# Mutating a minibinder against a DUF2383 domain-containing protein

The target is a DUF2383 domain-containing protein from Planctomycetota.

Target sequence: MSLETKTNLDESTVSGIQKLIRYNIDSANGFREAAEDIETDSIASLFRDLAVERKDLAAELQTHVQFNGENPVDSGSAMAAVHRAWINVRGMLNGGAAHPILCEAEKGEDYIKAAYEDVLKDTAGSAMNDVLTQQYAKVKAGHDRVRDLRDTVKAS

Starting binder: MSKSKKKKKEELELIYREFMKPYNILKRYLEKKVKDGKELTKKEKKLFREHEEYKKKLEKKRRAQ

Modelled complex:
Amino acid sequence: MSLETKTNLDESTVSGIQKLIRYNIDSANGFREAAEDIETDSIASLFRDLAVERKDLAAELQTHVQFNGENPVDSGSAMAAVHRAWINVRGMLNGGAAHPILCEAEKGEDYIKAAYEDVLKDTAGSAMNDVLTQQYAKVKAGHDRVRDLRDTVKAS
Amino acid sequence: MSKSKKKKKEELELIYREFMKPYNILKRYLEKKVKDGKELTKKEKKLFREHEEYKKKLEKKRRAQ
Repeated sequence: MSLETKTNLDESTVSGIQKLIRYNIDSANGFREAAEDIETDSIASLFRDLAVERKDLAAELQTHVQFNGENPVDSGSAMAAVHRAWINVRGMLNGGAAHPILCEAEKGEDYIKAAYEDVLKDTAGSAMNDVLTQQYAKVKAGHDRVRDLRDTVKAS
Repeated sequence: MSKSKKKKKEELELIYREFMKPYNILKRYLEKKVKDGKELTKKEKKLFREHEEYKKKLEKKRRAQ
């Protein structure tokens, strides 16, 4: 009803941010698992960097939830544990081969990218739009890097 | 059963069913390796233990439903 400020967000905006916190925690955990499984050191290093980035994105959003007097999400989803189990199985069965692991990582990154797009649409005009737009750019860039690596490794 | 409680139970069953797929593959792979007389690596032992623990957590939640 009234215009939002970053310390007085609409309930729908806080709810969207809580979802993104969970997705970022899931993404960080997924990249950390993939980095441990993958044989290719340069890609493992990229995955570790992306895991740190996702953890930092979650932390930034958690601060904004706290500014609004709410208890921020601090753990990942149960369904993401299924995705991580598949990362581990594919890594083990394929000897840490890059392509299968990149496929699983890209699938996970599709979900978080789509989640940002949905939240941005649902919260158009929000006081959080600048933060969410900046984070989306990072998430999209990370997704695109994983996709391009997947396709490059497949071609070679 | 309320709509919220029914949805929560349905979600738990989906998660359990989808987790058991990779879990069973992992378990069969490791059991075959042991049957063939090979030692499990530290990483393989750690991964199986972690997946066993998560499986037990899901089963506990399912019984509480």

Binding has not been measured, and every structure and outcome here is a computational prediction.

## K21V+H51S

What does K21V+H51S do to the starting design?

The pair is predicted to be very damaging. Originally, binder Lys21 rests on target Trp86, and binder His51 on target Ala85 and Asn88. With both shortened, the binder cannot be placed reliably, and neither mutation can be blamed alone.

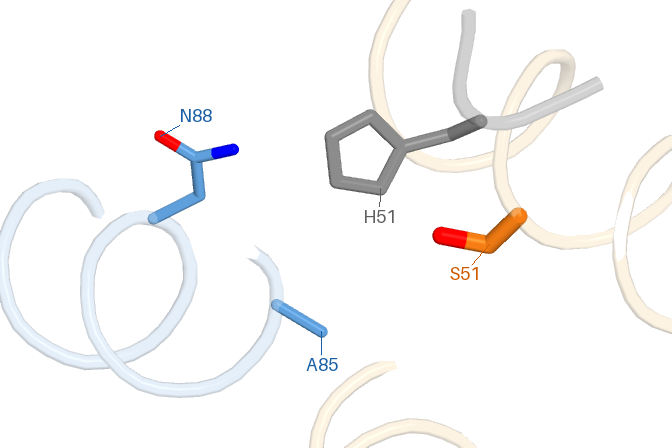
H51S is shown with the old side chain in gray, the new one in orange, and target Ala85 and Asn88 in blue. Throughout, dashed lines are the polar contacts of just the one model drawn; the discussion ignores those that don't recur across predictions.

## P22I

How does P22I, in the binder's first helix, fare?

This mutant is predicted to bind much more weakly. The proline sits against target Ala85 and Trp86, and with isoleucine no convincing complex forms. Although proline usually disturbs helices, its compact ring, or a bend it introduces, may suit this spot.

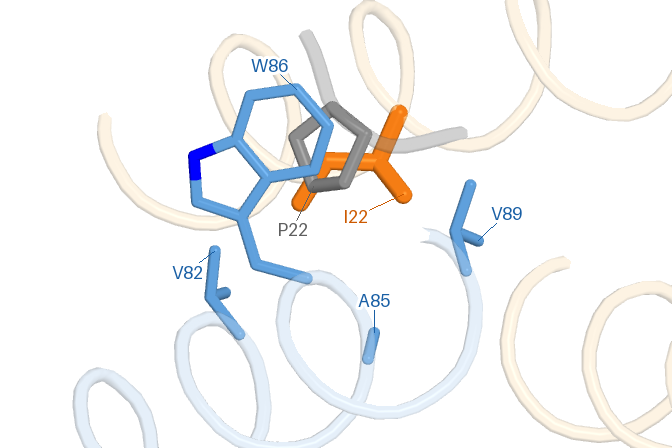
P22I is shown with target Val82, Ala85, Trp86 and Val89.

## I15V+E44M

What comes of combining I15V and E44M?

The combination is predicted to be advantageous and becomes the incumbent, the best design so far. Binder Val15 keeps the isoleucine's contact with target Ala78 and adds target Met79. Binder Met44 meets target Met92 as the glutamate did, plausibly a better match for that nonpolar side chain. Binder Lys43 loses its salt bridge to target Asp37. Either mutation could account for the gain.

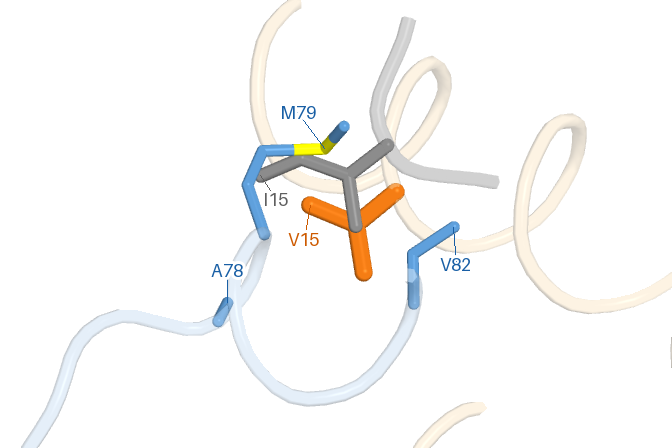
I15V appears beside target Ala78, Met79 and Val82.

## P22Y

How does the incumbent respond to P22Y?

Tyrosine is predicted to be very harmful. The proline's fit against target Ala85 and Trp86 gives way to an uncertain placement of the binder. As with isoleucine, the larger residue may crowd the site or reshape the helix.

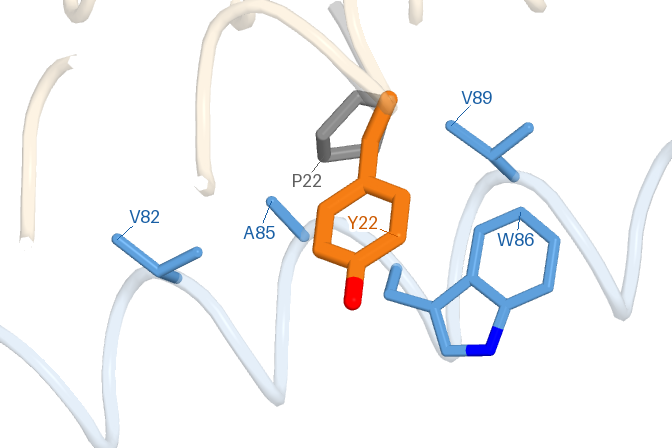
P22Y is drawn with target Val82, Ala85, Trp86 and Val89.

## K21N

What is the effect of K21N?

The mutant is predicted to bind more weakly. In the incumbent, binder Lys21 only grazes target Trp86, and asparagine does the same, so contacts do not explain the loss. Asparagine's lower preference for helices may contribute.

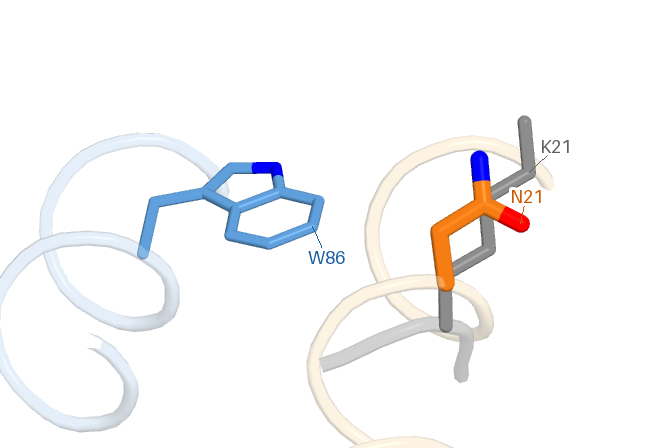
K21N is shown near target Trp86.

## Y29F

Does Y29F, which removes a hydroxyl group, make a difference?

It is predicted to be harmless but brings no gain, so the tyrosine stays. Either ring lies against target Met92 and Leu93, suggesting that this nonpolar patch has little use for the hydroxyl.

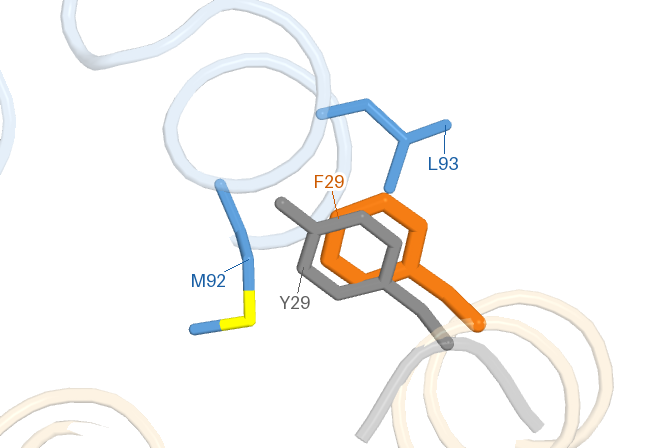
Y29F appears with target Met92 and Leu93.

## I25T

What happens when I25T brings in a smaller, more polar side chain?

The mutation is predicted to be tolerated, with about the same result, and is not kept. Threonine touches target Trp86 and Val89 as isoleucine does. Other contacts rearrange, with binder Leu26 and His51 also reaching target Val89.

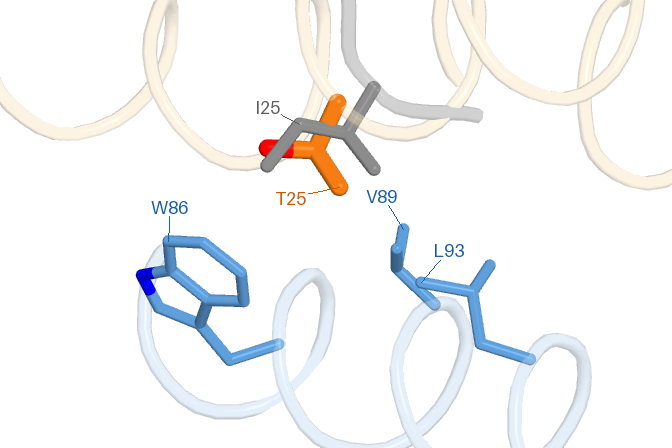
I25T is drawn with target Trp86, Val89 and Leu93.

## E50R

What does the charge reversal E50R do in the binder's second helix?

This mutant is predicted to bind more tightly and becomes the incumbent. Binder Glu50 puts a negative charge close to target Glu33. Arginine instead lies along that glutamate and forms salt bridges with target Glu36 and Asp37, while binder Lys46 also comes to touch target Glu36. The likely benefit is that attraction replaces repulsion at an acidic patch.

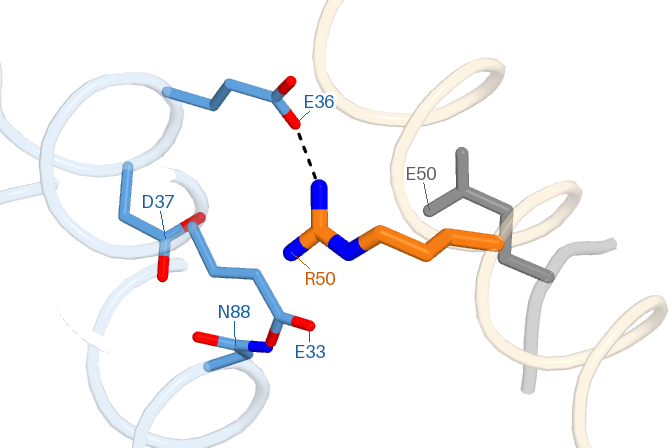
E50R is shown with target Glu33, Glu36, Asp37 and Asn88.

## E18P

How does E18P affect the design?

It is predicted to be severely damaging. Binder Glu18 leans on target Val82, whereas the mutant has no dependable binding position. Proline lacks the backbone hydrogen-bond donor that a helix uses, so it may distort the first helix here.

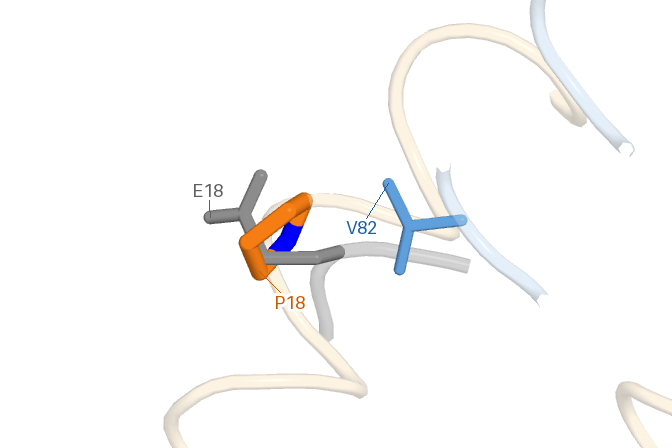
E18P appears beside target Val82.

## L30W

What follows from placing a large ring at binder position 30 with L30W?

Much weaker binding is predicted. The leucine just brushes target Met92, and tryptophan finds no lasting contact. Binder Tyr29 also loses target Leu93, and binder Leu47 loses target Met92. Despite new contacts elsewhere, the ring may unsettle this end of the interface.

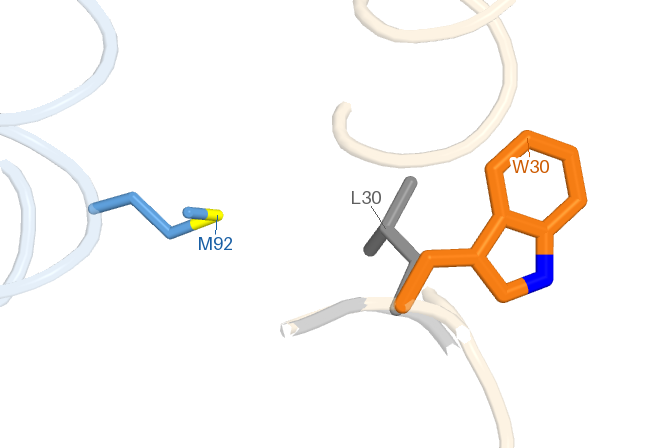
L30W is drawn with target Met92.

## K42E

Does the charge reversal K42E matter?

It is predicted to be helpful and is carried forward. Neither side chain makes a steady contact with the target. Binder Leu26 and His51 gain target Val89 and binder Glu18 loses target Val82, but these shifts give no clear explanation.

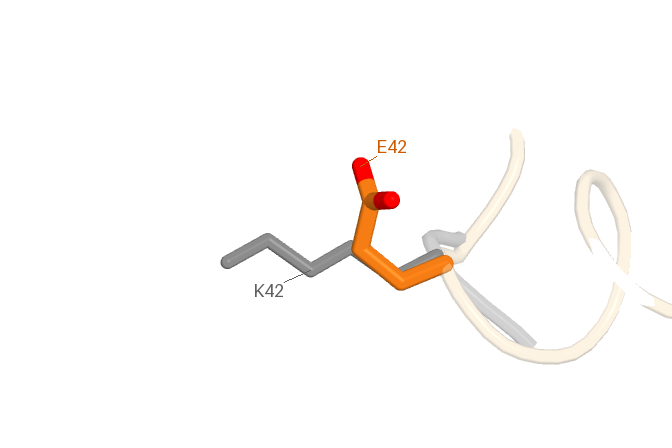
K42E is shown with no target residue close enough to draw.

## K56E

What about the same exchange further along the helix, K56E?

This one is predicted to be neutral, and the incumbent stands. Binder position 56 has no persistent target contact with either residue, which fits the lack of effect.

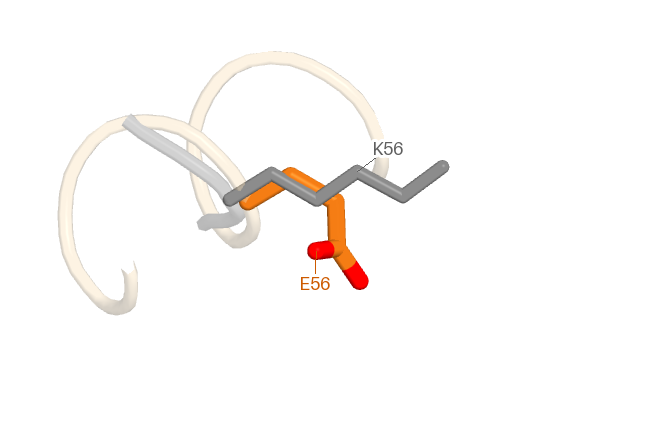
K56E appears without target residues, none being near enough.

## L47I+R50L

How does the double mutant L47I+R50L compare?

It is predicted to bind far more weakly. Binder Ile47 retains the leucine's contacts with target Asn88 and Met92. Binder Leu50, however, gives up the arginine's salt bridges, which in the incumbent reach target Glu33, Glu36 and Asp37. That loss is a likely cause, though L47I may contribute.

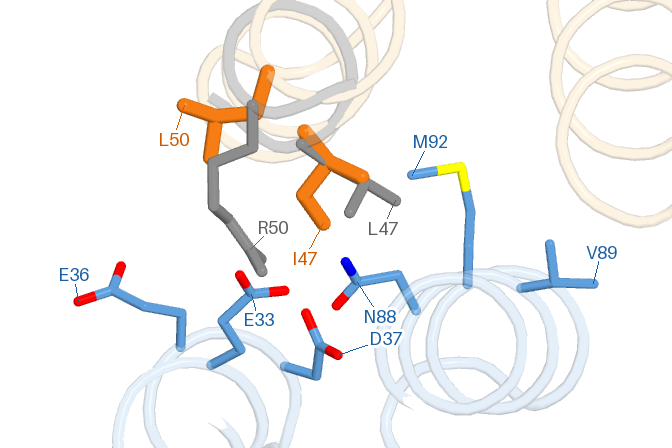
L47I+R50L is drawn with target Glu33, Glu36, Asp37, Asn88, Val89 and Met92.

## R50G

What does R50G do on its own?

Glycine is predicted to be very harmful. The salt bridges to target Glu33, Glu36 and Asp37 vanish with the arginine side chain. This supports a role for charge pairing, although glycine may also loosen the helix.

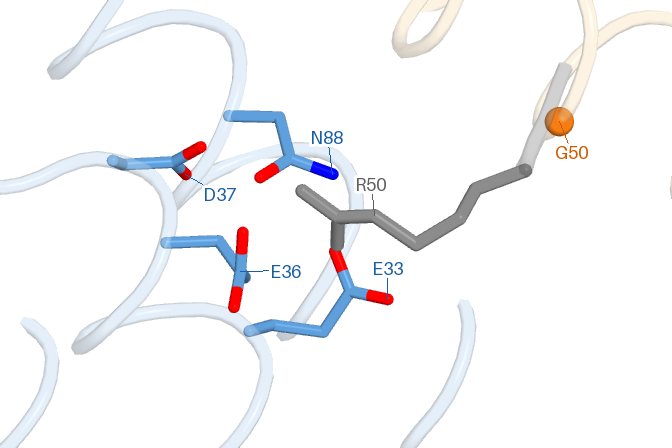
R50G is shown with target Glu33, Glu36, Asp37 and Asn88.

## H51F+E53A

Where does H51F+E53A leave the design?

The mutant is predicted to bind more tightly and takes over as the incumbent. Binder His51 touches target Ala85 and Val89 and hydrogen-bonds to the backbone of the former. Phenylalanine forgoes that bond but covers target Ala85, Asn88 and Val89. Binder position 53 has no steady target contact before or after. Better nonpolar packing and alanine's preference for helices are both plausible causes, and this mutant cannot separate them.

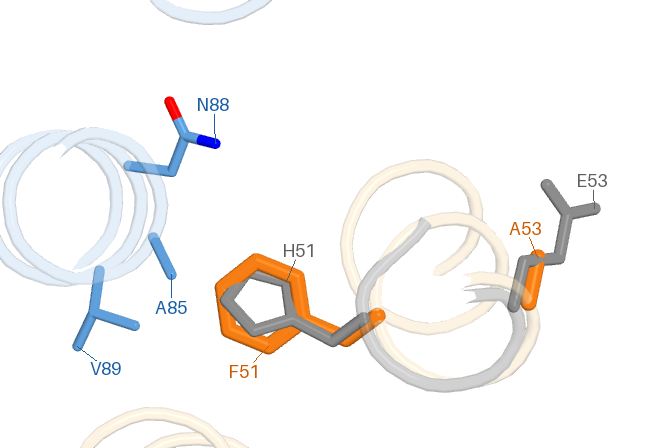
H51F+E53A appears with target Ala85, Asn88 and Val89.

## P22I+R50K

What results from pairing P22I with R50K?

Together they are predicted to be very damaging. Binder Ile22 adds target Val89 to the proline's contacts with target Ala85 and Trp86. Binder Lys50 keeps the salt bridge to target Glu36 but loses target Asp37 and Glu33. Since P22I alone is predicted to harm the starting design, the lysine's share is uncertain.

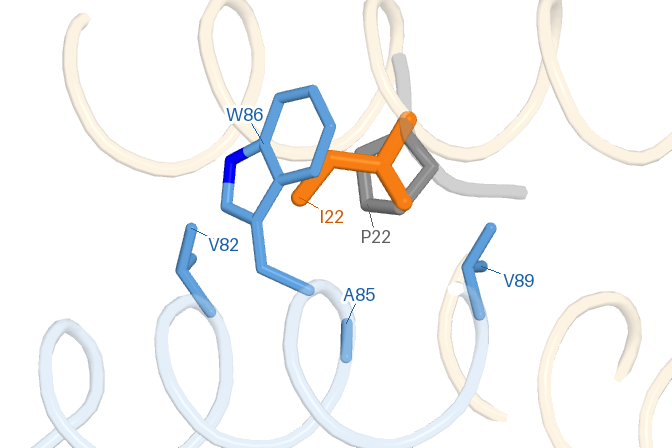
P22I is drawn beside target Val82, Ala85, Trp86 and Val89.

## L47E

How does the interface take the added charge of L47E?

The prediction is for much weaker binding. Binder Leu47 rests on target Asn88 and Met92. Glutamate keeps only the latter contact and sits near target Glu33 and Glu36, which probably repel it. Binder Lys46 also loses its salt bridge to target Glu36.

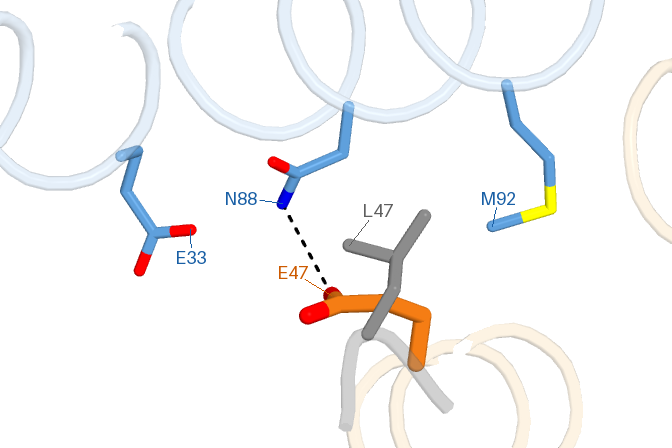
L47E is shown with target Glu33, Asn88 and Met92.

## M44D+R50K

What is the outcome of M44D+R50K?

The pair is predicted to be highly harmful. Binder Met44 lies against target Met92, which the short, charged aspartate hardly reaches. Binder Lys50 pairs with target Glu33 in place of the arginine's bridges to target Glu36 and Asp37, and binder Lys46 lets go of target Glu36. Either mutation could be responsible.

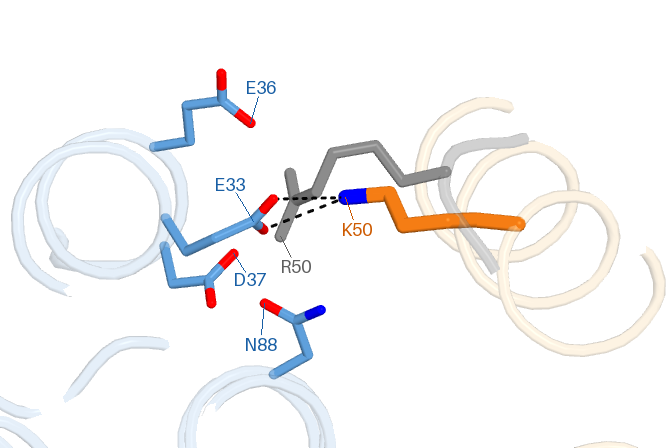
R50K appears with target Glu33, Glu36, Asp37 and Asn88.

## I15V+K42E+E44M+E50R+H51F+E53A

Which design comes out best overall?

The one carrying these six mutations is predicted to bind much more tightly than the start, with a confidently modelled interface.

Final binder: MSKSKKKKKEELELVYREFMKPYNILKRYLEKKVKDGKELTEKMKKLFRRFEAYKKKLEKKRRAQ

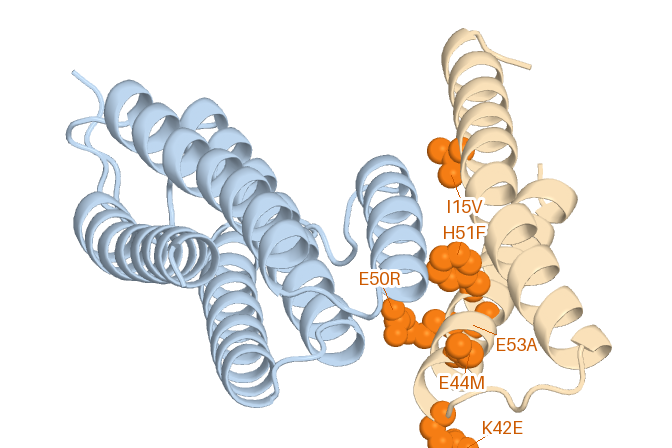
The whole final complex is shown with the target in pale blue, the binder in pale orange and the side chains that differ from the start as orange spheres.

What does this target want from a binder?

The predictions favor mostly nonpolar packing along the target's helical surface from Ala78 to Leu93. The binder's first helix supplies Val15, Phe19, Pro22, Ile25 and Tyr29, with Lys21 beside target Trp86. Threonine is tolerated at binder position 25, and phenylalanine at 29. The second helix adds Met44, Leu47, Phe51 and Tyr54, although the benefits of Val15, Met44 and Phe51 are never isolated.

They also favor positive charge facing target Glu33, Glu36 and Asp37, above all arginine at binder position 50, supported by binder Lys46. Lysine at 50 appears only in damaging pairs, so it is an unproven substitute. Glutamate is favored at binder position 42 for unclear reasons.

On the binder, the predictions argue against acidic residues at 47 or 50, removing the side chain at 50, larger residues in place of Pro22, proline at 18, asparagine at 21 and tryptophan at 30.